# Mutating a nanobody against a bacterial helix-turn-helix protein

The target is a bacterial helix-turn-helix domain-containing protein.

Target sequence: MPTDSDEIFTIEEMAVYLKAGKRTVYRLAAEGKIPAFKVGGTWRFLRADIEHWIKQQSTGQSKDGLQEKSRKEEEN

Starting nanobody (VHH), numbered sequentially along the chain: QVQLVESGGGLVQAGGSLRLSCAASRSNDRSIYFGWYRQAPGKQRELVADIFIDFKTNYADSVKGRFTIARDNAKNTAYLQMNSLKPEDTAVYYCNAVFRGNSYNGLWGQGTQVTVSS

Modelled complex:
């Protein structure tokens, strides 16, 4: 049986999960800025990899001691 | 290095059945995706069925109700059960698998011939 960490998201599901626009998720995947893999011309996302990626974003922001965001990317 | 070993192809009469297997060997991680594709002479390769690590599946319309894809995560193996075979199912069948940290498209097997005679 699969676990929550094994869950596979589509672009639409990932957009809901991240509370972001589909265009933004697609662009991030195509630019290699979010963990993703492509099968049959469509992007897919492993939950375990996405959750790890999310933690890295938060940890990176917290590690500078200044804890300021340089710039937040606009969502669609 | 990960290798995909396909088996189960052959010659069968229309209405018959075959079961294809695709085993991912020498991998420390489970495949996150297995896909069966086929290519008939003079045609482009097409998706037949695929299955993700969370057991979600997709099927080509031409095989729905006749083919069933399954996976055994412990054996890192995918199976394609092909029932009610038709001459138009004749093709070379290829296994595709993706692993964490893989490049696009993943790894491909060598192909196994399926021939359905009328």
């Amino acid at each position: 049986m699969p676990t929550d960490s094994d869950e596979i998201f589509t672009i639409e599901e990932m957009a809901v999960y991240l509370k972001a626009g589909k265009r933004t998720v697609y662009r991030l995947a195509a630019e290699g800025k979010i963990p993703a893999f492509k099968v049959g011309g469509t992007w897919r996302f492993l939950r375990a990899d996405i959750e790890h990626w999310i933690k890295q974003q938060s940890t990176g922001q917290s590690k500078d001691g200044l804890q300021e965001k340089s710039r937040k990317e606009e969502e669609n | 290095q990960v290798q995909l070993v396909e088996s189960g192809g052959g010659l069968v009469q229309a209405g018959g059945s075959l079961r294809l297997s695709c085993a991912a060997s020498r991998s420390n991680d489970r495949s996150i995706y297995f896909g069966w594709y086929r290519q008939a002479p003079g045609k482009q390769r097409e998706l037949v069925a695929d299955i993700f690590i969370d057991f979600k599946t997709n099927y080509a319309d031409s095989v729905k109700g006749r083919f069933t894809i399954a996976r055994d995560n412990a054996k890192n193996t995918a199976y394609l059960q092909m029932n009610s075979l038709k001459p138009e199912d004749t093709a070379v069948y290829y296994c595709n698998a993706v692993f964490r940290g893989n490049s696009y498209n993943g790894l491909w097997g060598q192909g196994t011939q399926v021939t359905v005679s009328s």

All structures and binding effects here are computed predictions, not measurements.

## CDR3 and CDR1 against the target's strands

The first candidate, R100H, is predicted to be unfavorable for binding. In the parent (the best design so far, here the starting one), Arg100 in CDR3 lies against the target's strand residue Leu46 and forms a salt bridge with its helix residue Asp49. Arginine suits this spot because it has a long aliphatic stem and a charged tip.

His100 still touches Asp49 and hydrogen-bonds to it, but the salt bridge and the Leu46 contact are gone. A shorter, mostly neutral side chain probably cannot do both jobs. The parent keeps Arg100.

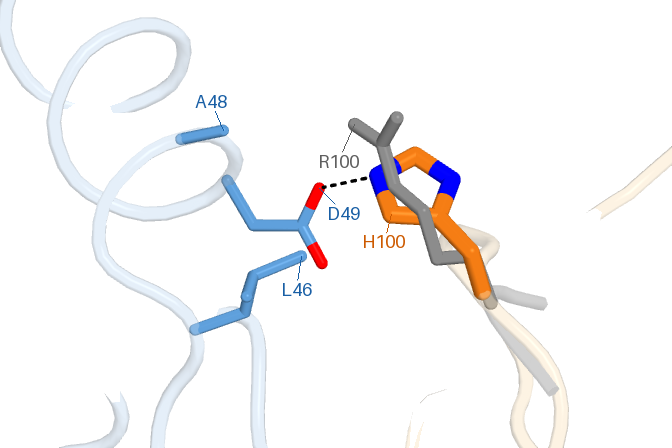
R100H beside target Leu46, Ala48 and Asp49, with the old side chain in gray, the new one in orange and target residues in blue. These views use one predicted model apiece and draw its polar contacts as dashes; the text goes by what most predictions agree on, which may be fewer bonds.

Following I32P+Y33V, predicted binding is greatly reduced. These CDR1 neighbors cover a hydrophobic stretch of target strand, with the binder's Ile32 on target Phe37 and its Tyr33 on target Val39.

The variant cannot be placed reliably on the target, so there are no new contacts to inspect. Proline may distort the loop, and valine has much less reach than tyrosine, but the two effects cannot be separated here. Both mutations are dropped.

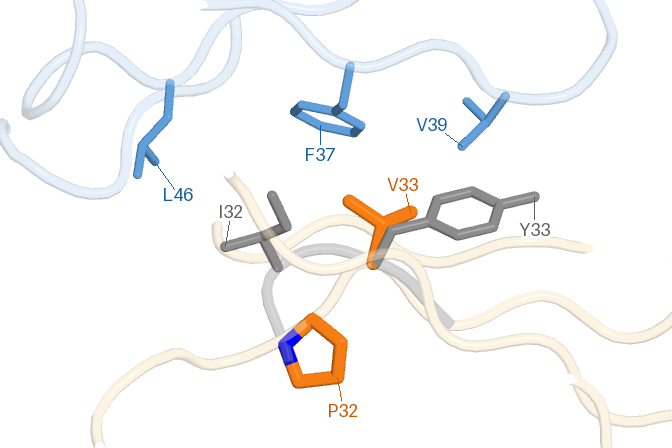
I32P+Y33V laid onto the parent's pose, with target Phe37, Val39 and Leu46.

## CDR2 at the target's N-terminal segment, and CDR3 nearby

D54M is predicted to be strongly affinity-reducing. Asp54 in CDR2 rests against target Glu7 and Ile8 and hydrogen-bonds to the Ile8 backbone. Met54 instead contacts target Pro2 and Asp6. Its position no longer bonds to Ile8, and the binder's Lys56 loses its own hydrogen bond to that backbone.

The likely lesson is that a short polar residue holds CDR2 in register with this target loop. Elsewhere, the binder's Tyr104 gains contact with target Pro35, Ala36 and Phe37, but that does not rescue the candidate. Asp54 stays.

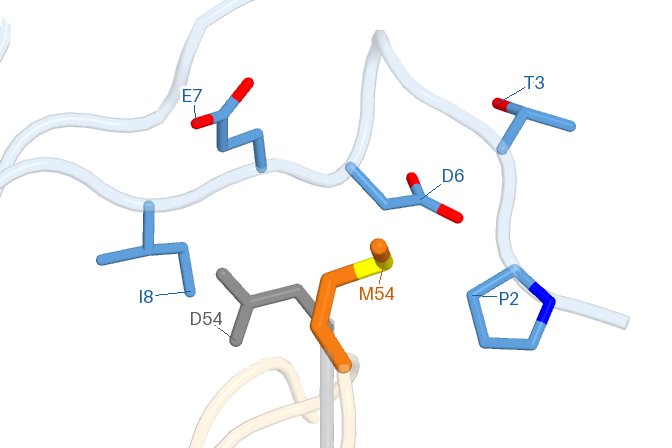
D54M with target Pro2, Thr3, Asp6, Glu7 and Ile8.

With V98P, the modelled complex seems far more loosely bound. Val98 sits near the start of CDR3 and leans on target Phe37, whereas the proline variant has no dependable binding orientation. Proline is similar to valine in size, but it lacks a backbone NH and restricts the chain's geometry, so it may disturb how CDR3 leaves the framework. The parent is unchanged.

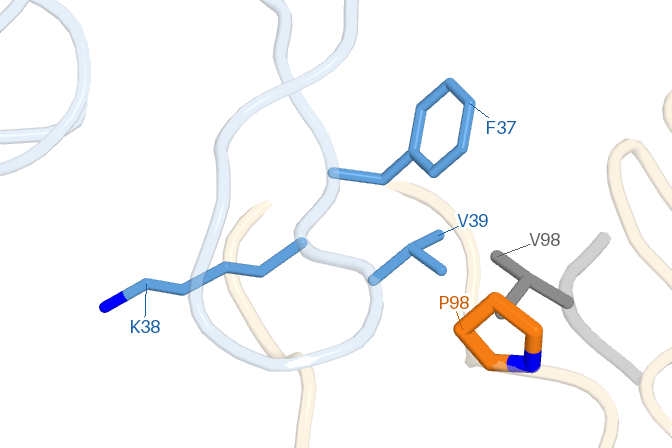
V98P with target Phe37, Lys38 and Val39.

One would expect the R100W+N105F candidate to bind about as tightly as the parent. Both mutations are in CDR3. Trp100 gives up the salt bridge but spreads across target Leu46, Ala48 and Asp49. The binder's Asn105 only grazes target Lys38, and Phe105 finds no lasting partner. Meanwhile, the binder's Tyr104 settles against target Ala36 and Phe37 and hydrogen-bonds to Asp49.

These gains may offset the lost charge pair. Unlike histidine, tryptophan keeps the Leu46 contact, which suggests that packing matters at position 100, although the second mutation blurs the comparison. Neither is carried forward.

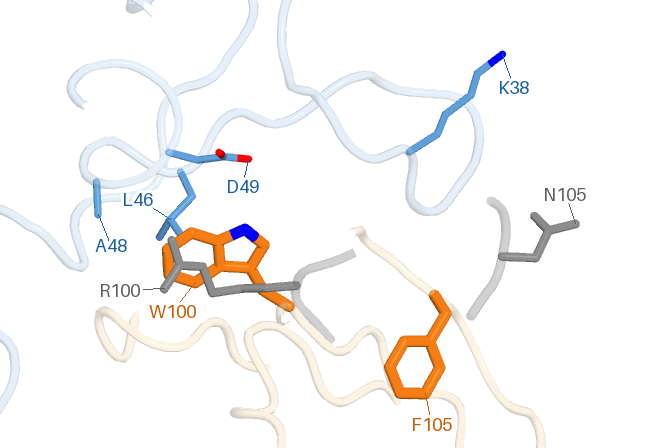
R100W+N105F with target Lys38, Leu46, Ala48 and Asp49.

For I53W+D54W, the prediction is strongly unfavorable. In the parent's CDR2, Ile53 fits against target Asp6 and Ile8, next to the backbone hydrogen bond made by Asp54. With tryptophan at both positions, no trustworthy complex emerges.

Adjacent bulky rings plausibly crowd a place where the chains approach closely. Losing Asp54 could also be enough, given D54M, so this says little about position 53 alone. Both original residues stay.

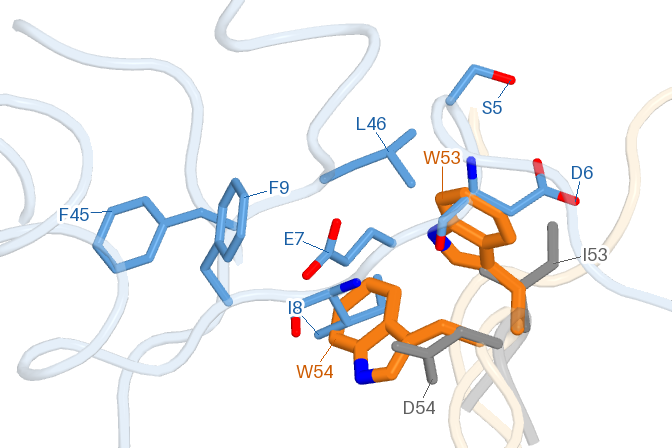
I53W+D54W laid onto the parent's pose, with target residues including Asp6, Glu7, Ile8 and Phe9.

Following F55G, predicted binding is enhanced. Phe55 in CDR2 touches Pro2 near the target's N-terminus, while Gly55 makes no persistent contact. The new contacts appear over in CDR3, where Tyr104 now lies against target Pro35, Ala36 and Phe37.

Chain ends are often mobile, so the Pro2 contact may be worth little. Removing the ring, or allowing the backbone angles open to glycine, may let the nanobody seat itself better. D54M brings in the same Tyr104 packing, but here it comes without sacrificing the hydrogen bonds to target Ile8. The F55G candidate becomes the parent.

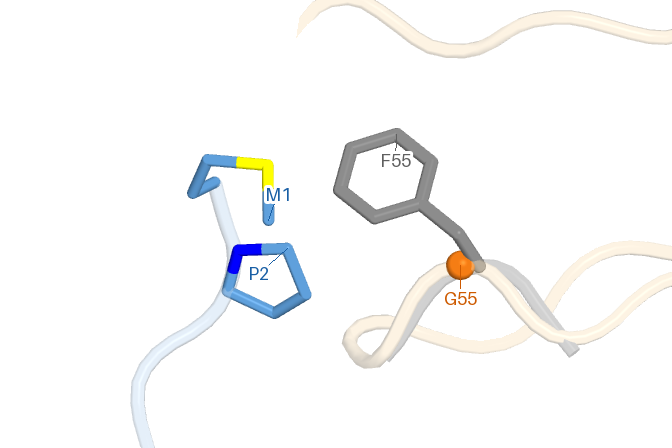
F55G with target Met1 and Pro2.

## CDR1 and the surface around target Phe37

I32W, made on this new parent, comes out as strongly affinity-reducing in the prediction. The binder's Ile32 meets target Phe37, a ring also contacted by the binder's Phe52, Val98 and Tyr104. The Trp32 variant yields no convincing placement on the target. An indole is probably too large for this shared space, however well its hydrophobic character matches. The mutation is discarded.

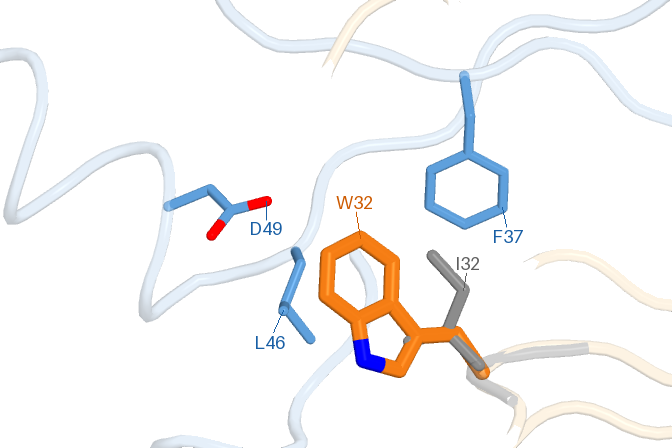
I32W with target Phe37, Leu46 and Asp49.

With I32V+F99L, the modelled complex seems more tightly bound. Val32 retains the contact with target Phe37 using a side chain that is still beta-branched but one carbon smaller. Position 99 in CDR3 has no consistent contact with the target as either phenylalanine or leucine.

The contacts therefore do not explain the gain. A better fit at 32 or a change in how CDR3 is supported are both possible, and neither mutation is tested alone. Both are kept, making the parent I32V+F55G+F99L.

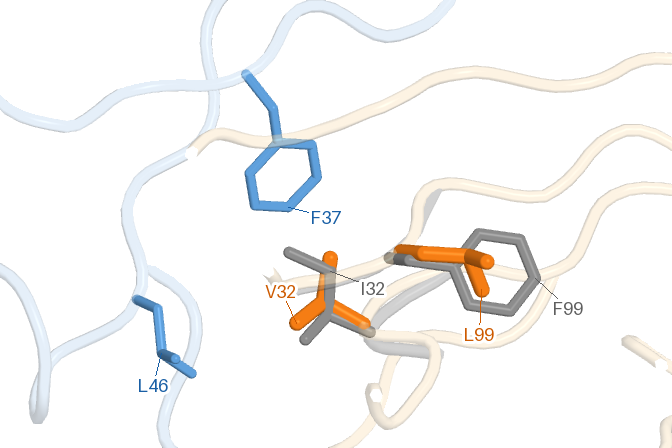
I32V+F99L with target Phe37 and Leu46.

The S31A candidate is expected to bind about as tightly as that parent. Neither serine nor alanine at this CDR1 position engages the target steadily. The binder's neighboring Arg30 does lose its salt bridge with target Asp6, which suggests that this pair contributes little, as is common for salt bridges exposed to water. The parent retains Ser31.

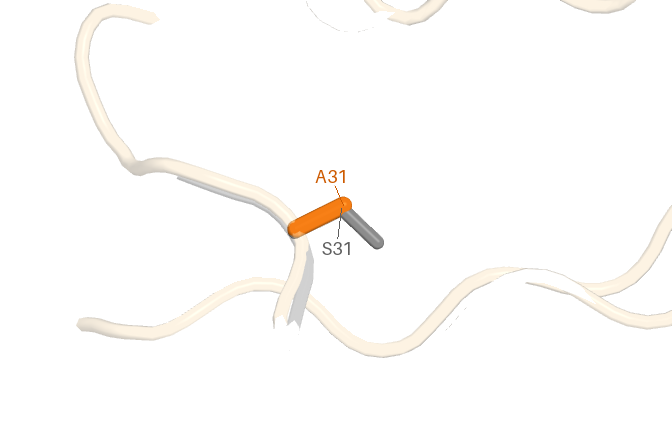
S31A, with no target residue close enough to be drawn.

## Aromatic contacts and the far end of CDR3

Y33F+Y104F is computed to be highly unfavorable for binding. Each mutation removes just a hydroxyl. In CDR1, Phe33 still touches target Val39. In the parent's CDR3, Tyr104 covers target Pro35, Ala36 and Phe37 and by now also hydrogen-bonds to Asp49, but Phe104 ends up against target Trp43 instead. The nanobody shifts on the target, and its Arg30 loses the salt bridge to target Asp6.

A reasonable inference is that the Tyr104 hydroxyl helps fix the ring in place, although a contribution from Y33F cannot be excluded. Both tyrosines stay.

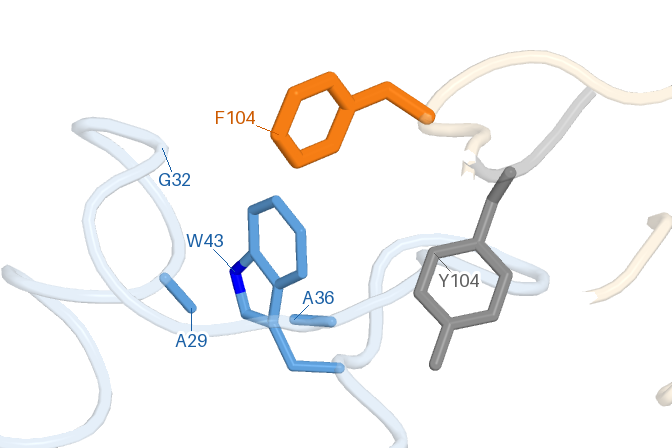
Y104F, with the parent laid onto the new pose and target Ala29, Gly32, Ala36 and Trp43 drawn.

Following F52Q, predicted binding falls sharply. In the current parent, Phe52 in CDR2 spans target Ile8, Phe37 and Arg44, linking the N-terminal loop to the strand surface. Gln52 keeps the Ile8 contact and hydrogen-bonds to Arg44, but no longer reaches Phe37. The binder's Asp54 also loses touch with target Glu7.

The new hydrogen bond appears to be poor compensation for a broad, rigid ring between hydrophobic neighbors. Phe52 is retained.

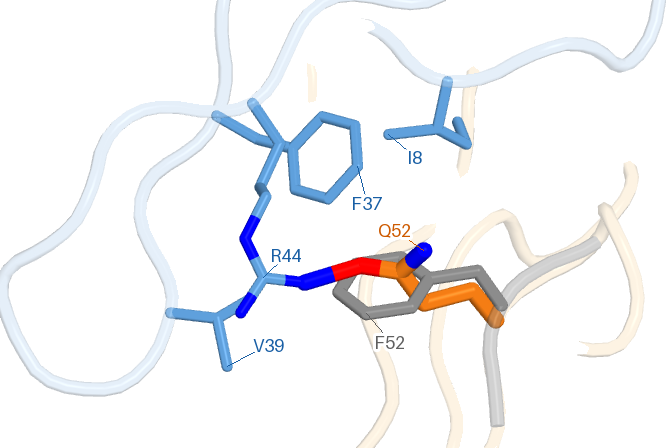
F52Q with target Ile8, Phe37, Val39 and Arg44.

G106S is predicted to be essentially affinity-neutral. This position lies toward the end of CDR3, and neither glycine nor serine makes a stable contact with the target. The loop seems to accept a small side chain here without gaining from it, so the parent keeps Gly106.

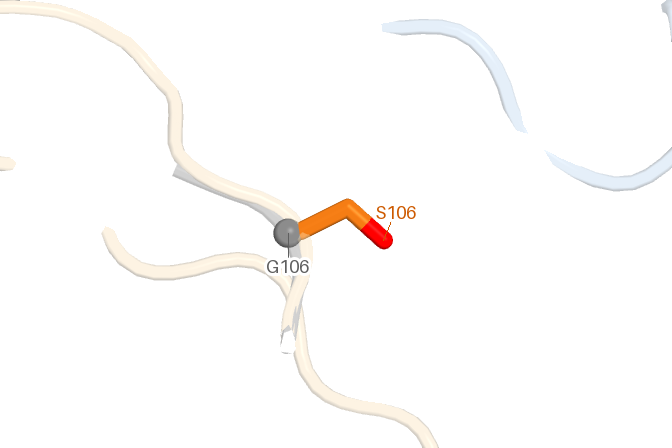
G106S, with the parent laid onto the new pose and no target residue near enough to draw.

With Y104W, the predicted complex seems much more loosely bound. The binder's Tyr104 combines packing against target Pro35, Ala36 and Phe37 with a hydrogen bond to Asp49. Trp104 merely brushes Ala36 and Phe37, and the hydrogen bond disappears.

Tryptophan can donate a hydrogen bond too, but its ring is wider and its NH points in a different direction. Together with the earlier candidate containing Phe104, this suggests that the site favors both the shape and the hydroxyl of tyrosine. Tyr104 stays.

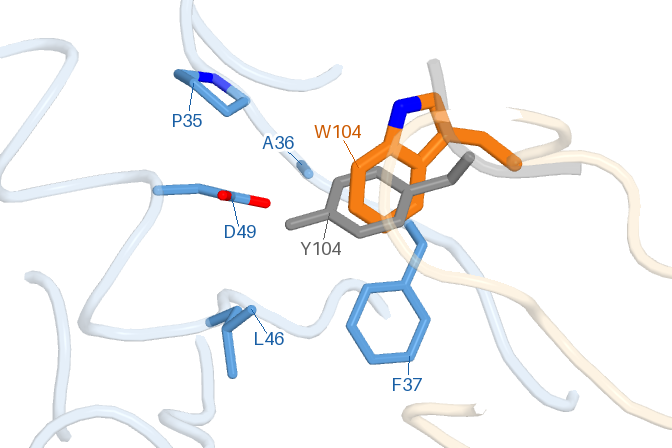
Y104W with target Pro35, Ala36, Phe37, Leu46 and Asp49.

One would expect the F52I+Y104F candidate to bind far more weakly than the parent. The binder's Phe52 and Tyr104 both contact target Phe37, and with both replaced, the placement is too uncertain to read contacts from.

Isoleucine keeps position 52 hydrophobic but lacks the flat ring, while Phe104 has no hydroxyl to offer target Asp49. Either loss would fit the earlier results at these positions, and their shares are unknown. Neither mutation is kept.

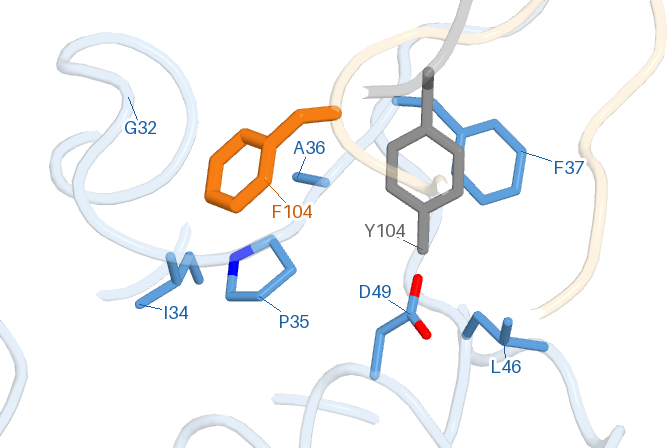
Y104F with target residues including Pro35, Ala36, Phe37 and Asp49.

S103D has no appreciable effect on predicted binding. Although it sits directly beside Tyr104 in CDR3, position 103 makes no sustained target contact as serine or aspartate. The added negative charge presumably stays in solvent, clear of the target's acidic residues. The parent keeps Ser103.

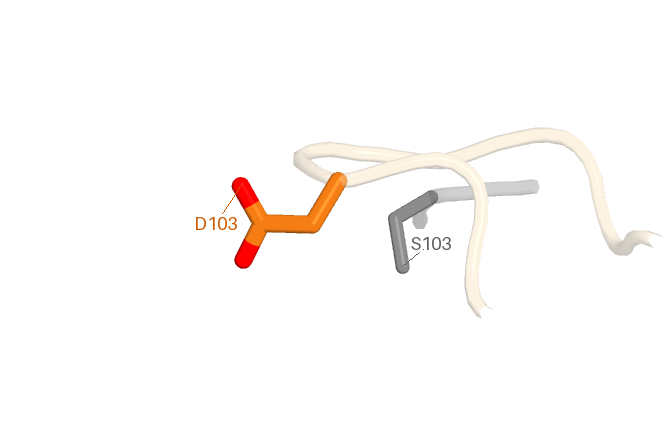
S103D, with no target residue close enough to appear.

## The whole interface

The best design overall is I32V+F55G+F99L, which is predicted to bind far better than the starting nanobody and has a confidently modelled interface.

Final sequence: QVQLVESGGGLVQAGGSLRLSCAASRSNDRSVYFGWYRQAPGKQRELVADIFIDGKTNYADSVKGRFTIARDNAKNTAYLQMNSLKPEDTAVYYCNAVLRGNSYNGLWGQGTQVTVSS

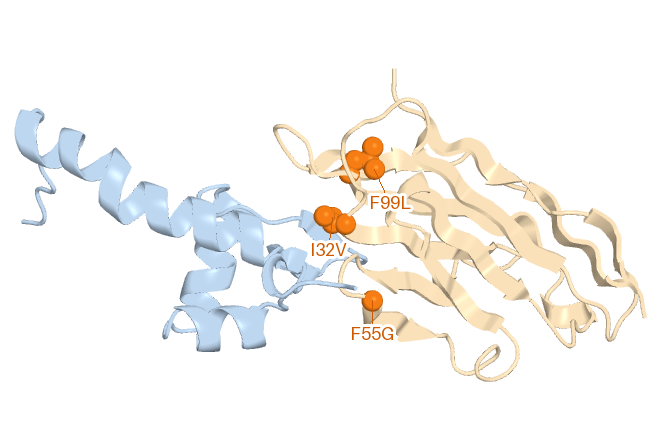
The final complex, with the target in pale blue, the nanobody in pale orange and side chains that differ from the start as orange spheres.

The predictions favor a closely fitted hydrophobic cluster around target Phe37. On the binder, that means phenylalanine at 52, a compact branched residue at 32, valine at 98 and tyrosine at 104, which also hydrogen-bonds to target Asp49. The binder's Tyr33 extends the cluster to target Val39. Position 100 appears to need enough reach to touch target Leu46, and arginine adds a salt bridge to Asp49.

Along the target's N-terminal segment, the favored arrangement has the binder's Ile53 against target Asp6 and Ile8, with its Asp54 and Lys56 hydrogen-bonded to the Ile8 backbone. Glycine is preferred to phenylalanine at binder position 55, and Val32 and Leu99 are supported as a pair. The salt bridges in this region look less important: the one from binder Arg30 to target Asp6 can go without evident cost, and the starting one from binder Lys56 to target Glu13 is absent from the final design.

The predictions argue against tryptophan at binder positions 32 or 104, proline at 98, large hydrophobic residues in place of Asp54, and loss of the ring at 52. Combinations containing Pro32 or Phe104 also fare badly. The small substitutions tried at 31, 103 and 106, which do not engage the target, are tolerated but bring no predicted gain.